Side-chain substitutions in a minibinder for a phage tail assembly protein

A protein surface that mixes hydrocarbon side chains with charged and polar ones poses an awkward problem: a partner must cover the oily parts without stranding polar groups away from water. The target here, a phage tail assembly protein from Nitrosomonadales (possibly a single domain of it), presented such a surface across helices, strands and loops.

Target sequence: MAFKLAVSETYPHAVIVQLPGEKTPRKLELDFYRLSQAQLTDLSARSRAGEIDDKQFGREVVAGWSGKAVTDEAGDAIEFSASALEQLLEVYPVPASIVTAFYESIGGAKQKN

Starting binder, a helical chain of 63 residues: QSAEEAIADYAGGNEFLYAYLIGQMDDYVRYMKKNYGPDASDEELREKFAEYLANYRKALEEA

Computed backbone of the complex, before any changes:
Amino acid sequence: MAFKLAVSETYPHAVIVQLPGEKTPRKLELDFYRLSQAQLTDLSARSRAGEIDDKQFGREVVAGWSGKAVTDEAGDAIEFSASALEQLLEVYPVPASIVTAFYESIGGAKQKN
Amino acid sequence: QSAEEAIADYAGGNEFLYAYLIGQMDDYVRYMKKNYGPDASDEELREKFAEYLANYRKALEEA
């Protein structure tokens, strides 16, 4: 089977968020950008140097979400937008959960299927 | 097991993830010393960070 060079620009991935005071982790299904090796190296270097925080990391890797991945209190879907992403990133510990999940999505911390 | 070994086990050979978590541990230690002047050594604070990571790992496995 040949390797197809054309790949999707984004891919879906689950982010597991353990909110303080809750026993059951929440699943946050996001679309991530498919970064090149050069982009991954640059992003990681800026994050490691403290040039960007985890909220900015999230802004740079989250391409979107669909359906009812994010809902309001009434259970109605919140459509992806820059403003909606900012509200999501204000929920502790969502930004760190996104960074962790993003790095897991590009390589194996021991796979769980 | 040391805190670094716990982080390495969690990362499973993923160098981006490993480097991120090492940095988070170092930031935690600096924050605790600066803001609370703790009696605990760097090593004790690193172990506390490793416990937080283990709890997060447990939640991840249940997803």
């Amino acid at each position: 089977m040949a390797f197809k060079l054309a790949v999707s620009e984004t891919y879906p991935h689950a982010v597991i968020v353990q909110l303080p005071g809750e026993k059951t982790p929440r699943k946050l299904e996001l679309d991530f950008y498919r970064l090149s090796q050069a982009q991954l190296t640059d992003l990681s270097a800026r994050s490691r140097a403290g040039e960007i925080d985890d909220k900015q990391f999230g802004r740079e890797v989250v391409a979107g979400w669909s359906g009812k991945a994010v809902t309001d209190e009434a259970g109605d879907a919140i459509e992806f937008s820059a403003s909606a992403l900012e509200q999501l990133l204000e929920v502790y510990p969502v930004p760190a959960s996104i960074v962790t999940a993003f790095y897991e999505s590009i390589g194996g911390a021991k796979q769980k299927n | 097991q040391s805190a670094e070994e716990a982080i390495a086990d969690y990362a499973g050979g993923n160098e981006f993830l490993y480097a991120y978590l090492i940095g988070q541990m170092d930031d935690y230690v600096r924050y605790m010393k600066k803001n609370y002047g703790p009696d605990a050594s760097d090593e004790e604070l690193r172990e506390k960070f490793a416990e937080y990571l283990a709890n997060y790992r447990k939640a991840l496995e249940e997803a």

All structures and binding verdicts here came from computation, and none from measurement. Each variant was built on the running best and compared with it. At first this was the starting binder, which could not be placed reliably on the target. Substitutions always refer to the binder.

The first variant had aspartate in place of Phe16, proline in place of Leu17 and glutamate in place of Tyr20, all in the second helix. Its predicted grip on the target loosened. Proline tends to disrupt helices, but without a reliable pose no cause could be assigned.

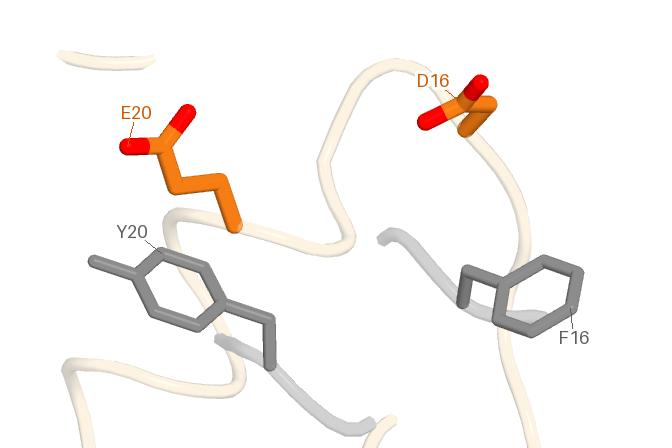
Glu20 and Asp16, with the old binder overlaid on the new pose; old side chains are gray, new ones orange and target residues blue, though none is near enough to appear here. Here and below, any dashes link polar atoms that lie close in one sampled model; the description keeps to bonds found in a majority of the models.

Leucine in place of Tyr20, with serine in place of Ala59 in the third helix, was a predicted setback. The placement stayed uncertain, leaving no contacts to interpret.

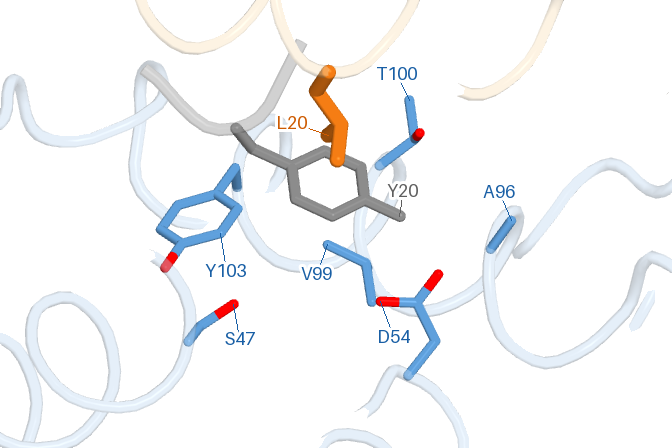
Leucine in place of Tyr20, with target Asp54, Val99, Thr100 and Tyr103.

Serine in place of Phe16 came with alanine in place of Gly23, and the computed effect on affinity was detrimental. Serine gave up a large hydrophobic ring, although the unsettled pose could not show whether that mattered.

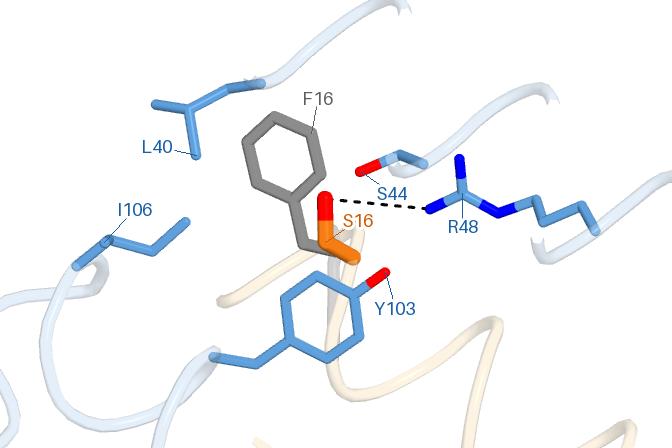
Serine in place of Phe16, with target Leu40, Ser44, Tyr103 and Ile106.

Against the running best, threonine in place of Asn14 roughly tied on predicted affinity. Exchanging one small polar loop residue for another left the docking unresolved.

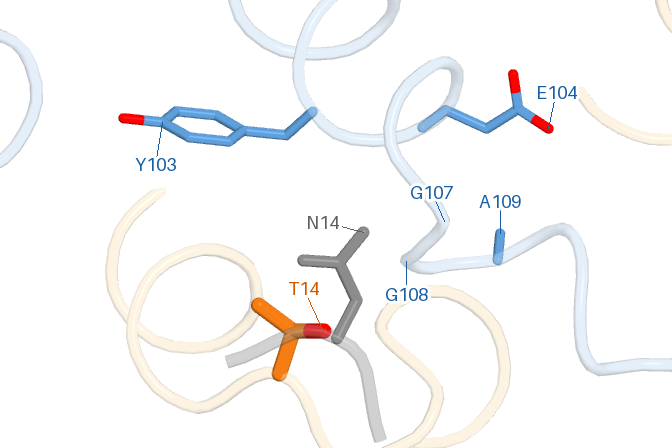
Threonine in place of Asn14, with target Tyr103, Glu104 and Gly107.

With valine in place of Ala59, the modelled grip neither tightened nor loosened appreciably. The extra bulk brought no dependable pose, and the starting binder remained the running best.

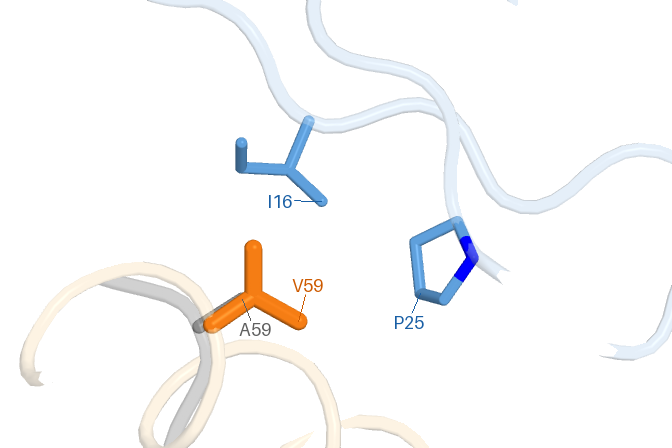
Valine in place of Ala59, with target Ile16 and Pro25 and the old binder overlaid on the new pose.

Methionine in place of Ala63, at the binder's C-terminus, was a predicted improvement. A credible pose emerged, with Met63 resting against target Ile16 and Lys27. The long, flexible side chain probably reached hydrocarbon on the target's strands that alanine could not. This variant became the running best.

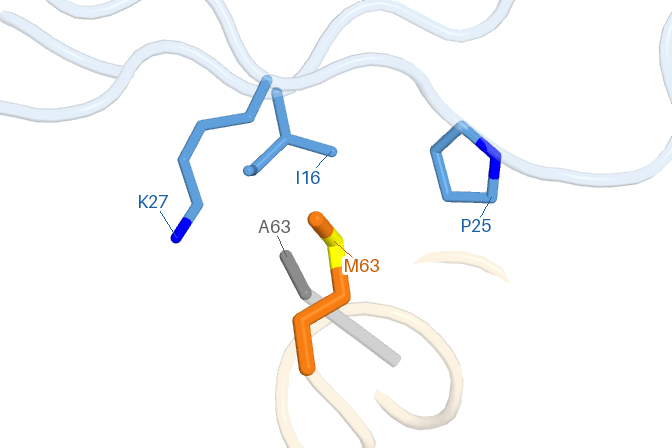
Methionine in place of Ala63, with target Ile16, Pro25 and Lys27.

The expected effect of isoleucine in place of Phe16 was detrimental. The phenyl ring had nestled among target Leu40, Ser44, Tyr103 and Ile106, and with isoleucine the pose became uncertain. Both residues are hydrophobic, so shape may have mattered: isoleucine branches close to the backbone.

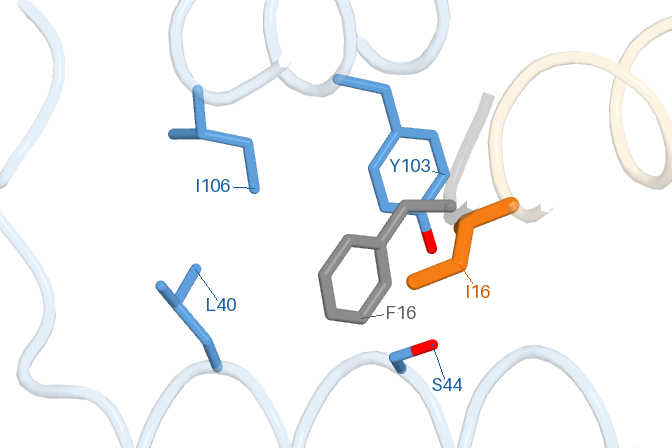
Isoleucine in place of Phe16, with target Leu40, Ser44, Tyr103 and Ile106.

Phenylalanine in place of Tyr20 lost to the running best on predicted affinity. Tyrosine had hydrogen-bonded to target Asp54 while lying against Val99 and Tyr103. Removing just its hydroxyl left no trustworthy pose, suggesting that this position needed a polar group as well as bulk.

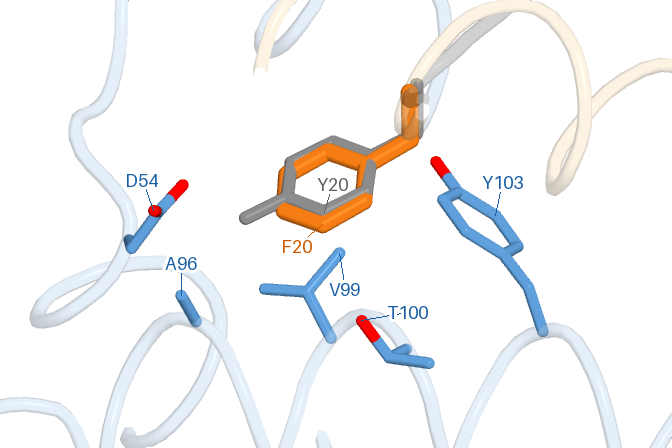
Phenylalanine in place of Tyr20, with target Asp54, Val99 and Tyr103.

Next came aspartate in place of Tyr10, valine in place of Ala19 and phenylalanine in place of Tyr20. The predicted grip loosened, and the docking became doubtful. Tyr10, in the first helix, had hydrogen-bonded to target Glu104, which aspartate might repel, while Ala19 had only grazed target Arg48. The substitution at position 20 had already been unfavorable alone, so the others could not be judged.

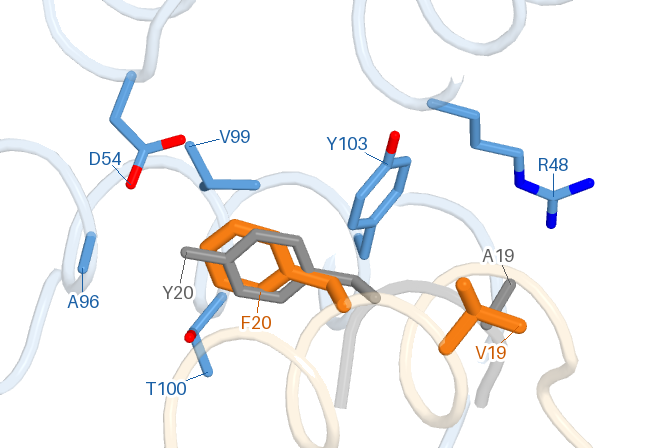
Phenylalanine in place of Tyr20 and valine in place of Ala19, with target Arg48, Asp54 and Tyr103.

Leucine in place of Tyr20, with aspartate in place of Glu61, was a computed setback, again without a firm pose. Glu61 had only brushed target Lys112 and Asn113, so leucine's inability to form hydrogen bonds seemed the likelier cause.

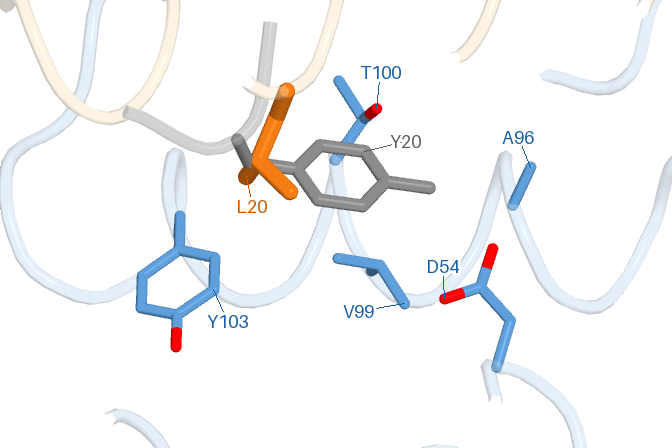
Leucine in place of Tyr20, with target Asp54, Val99 and Tyr103.

For arginine in place of Tyr56, in the third helix, the predicted effect on affinity was strongly beneficial. Tyrosine had simply leaned on target Ile16. Arginine hydrogen-bonded to that residue's backbone, lay against target Thr100 and formed a salt bridge with Glu104, while the binder's Tyr20 also gained contact with Thr100. A long side chain with a positive tip apparently suited a spot where hydrocarbon adjoined an acid. The substitution was carried forward.

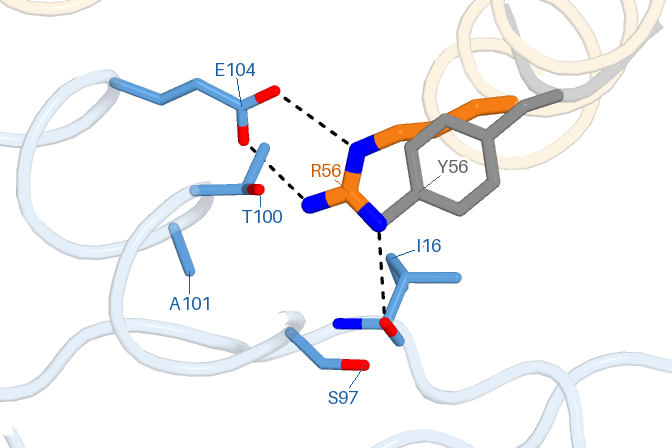
Arginine in place of Tyr56, with target Ile16, Thr100 and Glu104.

A variant with glutamate in place of Asn14, glutamine in place of Ala19 and arginine in place of Gln24 lost heavily on predicted affinity. Asn14 had hydrogen-bonded to the backbone of target Tyr103 and Gly107, whereas glutamate scarcely reached Gly107. Gln19 still only grazed target Arg48, Arg24 settled against target Ala96, and the binder's Phe16 lost contact with Ile106. The missing backbone bonds were a plausible cause, though not an isolated one.

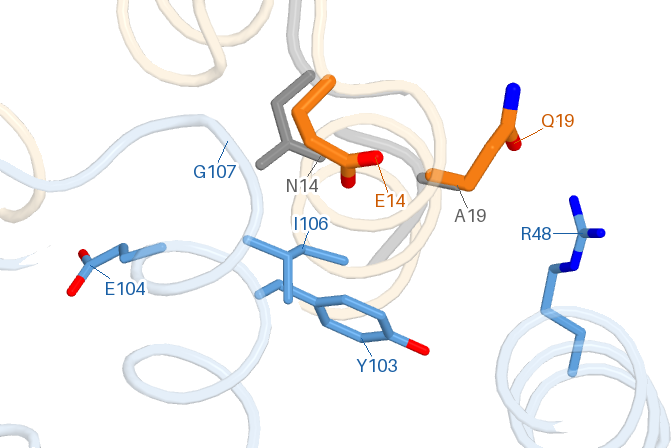
Glutamate in place of Asn14 and glutamine in place of Ala19, with target Arg48, Tyr103 and Gly107.

With lysine in place of Ala11 and alanine in place of Leu21, the modelled grip loosened sharply and no reliable pose remained. Ala11 had only skimmed target Gly108 and Ala109, and Leu21 had skimmed Thr100. Such light contacts did not explain so large a loss.

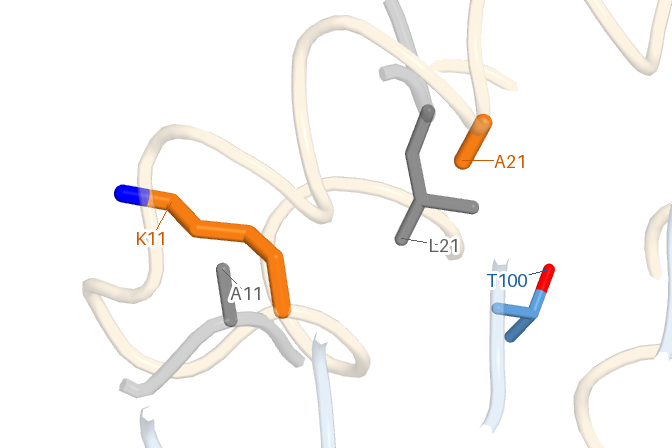
Lysine in place of Ala11 and alanine in place of Leu21, with target Thr100.

Leucine in place of Phe16, with arginine in place of Gly23, was a predicted improvement. Leucine kept target Leu40 and Tyr103 but gave up Ser44 and Ile106. Where glycine had made no lasting contact, arginine hydrogen-bonded to target Ser47 and lay along Arg48, despite their like charges. Its added reach may have helped, but neither substitution was tested alone. Both entered the running best.

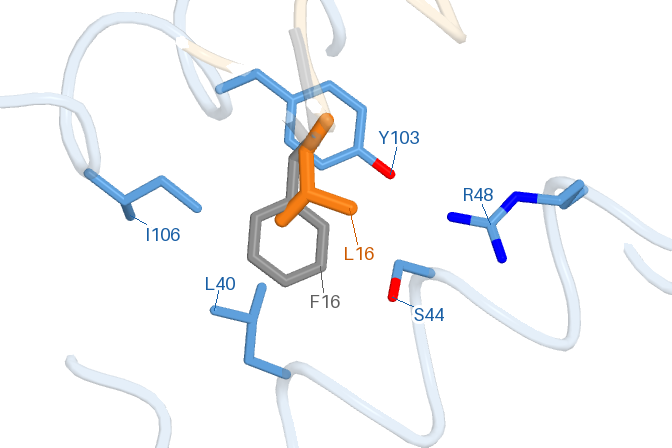
Leucine in place of Phe16, with target Leu40, Ser44, Tyr103 and Ile106.

Aspartate in place of Ala19, histidine in place of Tyr20 and arginine in place of Met32 together had essentially no expected effect on affinity. Asp19 formed a salt bridge with target Arg48. His20 traded the hydrogen bond to target Asp54 for bonds to Thr100 and the backbone of Ala96, while position 32 stayed clear of the target. The binder's Leu16 lost target Leu40 but met Ser44 and Arg48, and its Arg56 lost Thr100. Gains and losses may have cancelled, and the running best stood.

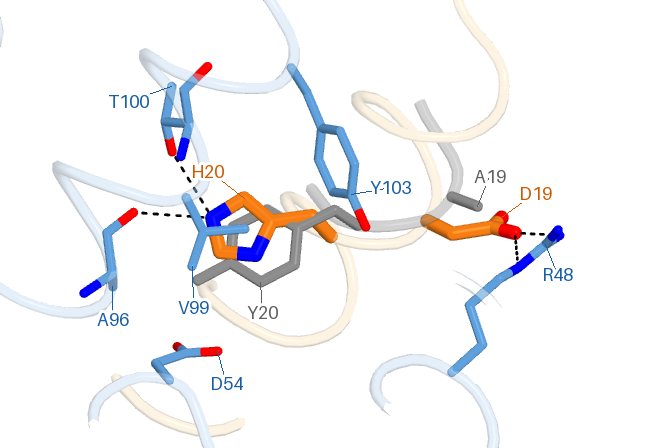
Histidine in place of Tyr20 and aspartate in place of Ala19, with target Arg48, Asp54, Ala96 and Thr100.

Arginine in place of Asp9, tyrosine in place of Arg56 and isoleucine in place of Arg57 lost to the running best on computed affinity. Arg9 reached target Asn113, and position 57 gave up a faint contact with target Lys112. Tyr56 still touched target Ile16 and Thr100, but without the backbone hydrogen bond or the salt bridge to Glu104. That loss was the likeliest cause, given the earlier single substitution there.

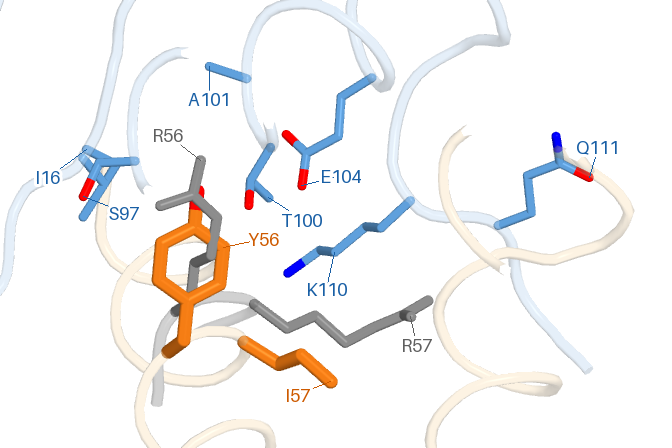
Tyrosine in place of Arg56 and isoleucine in place of Arg57, with target Ile16, Thr100, Glu104 and Lys112's neighbor Gln111.

With glutamine in place of Tyr10, phenylalanine in place of Tyr20 and asparagine in place of Arg57, the predicted grip loosened greatly. Gln10 preserved the hydrogen bond to target Glu104, and Asn57 made no lasting contact. Phe20 sat against target Asp54 with no hydroxyl to offer, and the binder's Asp27 came near that same acid. The binder's Arg56 also lost its backbone hydrogen bond and its contact with Thr100. An acid left without its partner may have contributed.

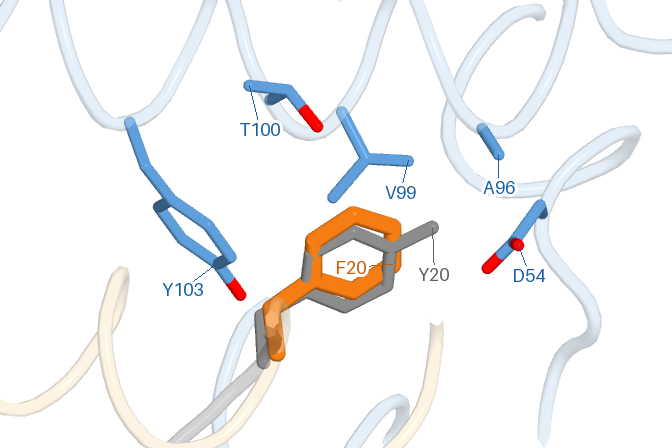
Phenylalanine in place of Tyr20, with target Asp54, Ala96, Val99, Thr100 and Tyr103.

Aspartate in place of Ala19 and histidine in place of Tyr20, joined by isoleucine in place of Tyr52, amounted to a predicted improvement. Asp19 again paired with target Arg48, and His20 hydrogen-bonded to Thr100 and the backbone of Ala96. Ile52 rested on target Gln18, as tyrosine had. The binder's Tyr10, Leu16 and Gln24 gained packing on target Glu104, Ser44 and Ala96 respectively, while its Leu16 lost Leu40 and its Met63 lost Ile16. The earlier tie had shared the substitutions at 19 and 20, so gaining Ile52 or retaining Met32 may have made the difference; the contacts did not settle which. All three substitutions were kept.

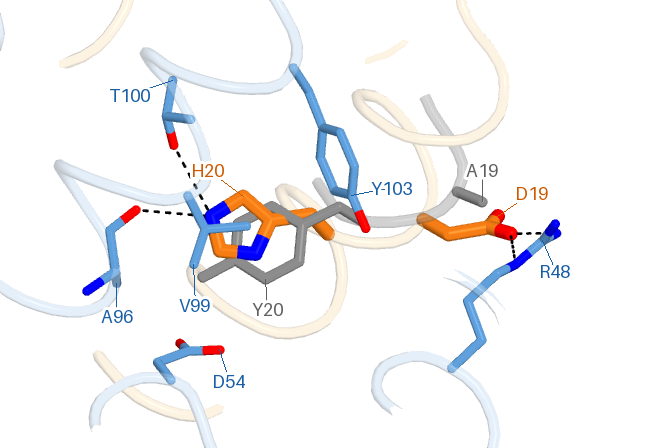
Histidine in place of Tyr20 and aspartate in place of Ala19, with target Arg48, Ala96, Thr100 and Tyr103.

That variant was the best overall, with a confidently modelled interface and far better predicted binding than the start. It carried Leu16, Asp19, His20, Arg23, Ile52, Arg56 and Met63.

Final binder: QSAEEAIADYAGGNELLYDHLIRQMDDYVRYMKKNYGPDASDEELREKFAEILANRRKALEEM

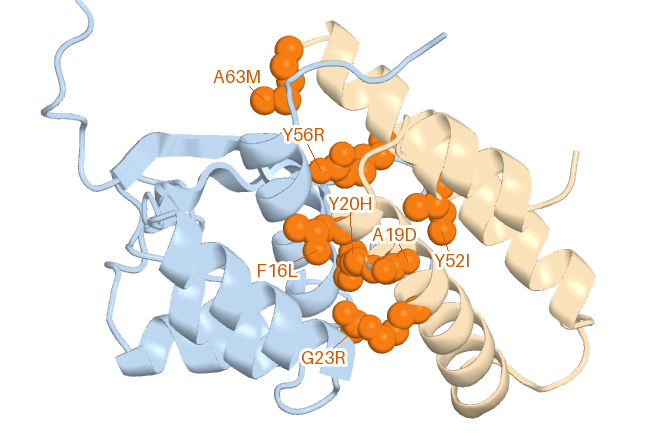
The final complex, with the target pale blue, the binder pale orange and side chains that differ from the start as orange spheres.

The predictions favored a binder that covered the target's helical face around Thr100 and Tyr103 and extended to its strands. The clearest preferences were arginine at binder position 56, spanning target Ile16 and Glu104, and methionine at 63, finally resting on target Ala14 and Lys27. Position 20 appeared to need a ring able to form hydrogen bonds, either tyrosine or histidine. Leucines at 16 and 17 supplied packing against target Tyr103, while the binder's Tyr10 and Asn14 bonded to target Glu104 and the Tyr103 backbone. Asp19 and Arg23 ended in salt bridges with target Arg48 and Asp54, although their separate worth, like that of Ile52, was untested.

The predictions argued against phenylalanine or leucine at binder position 20, isoleucine at 16 and a return to tyrosine at 56. More tentatively, since these came only in combinations, they discouraged acids at 10, 14, 16 and 20, proline at 17, and lysine at 11 together with alanine at 21.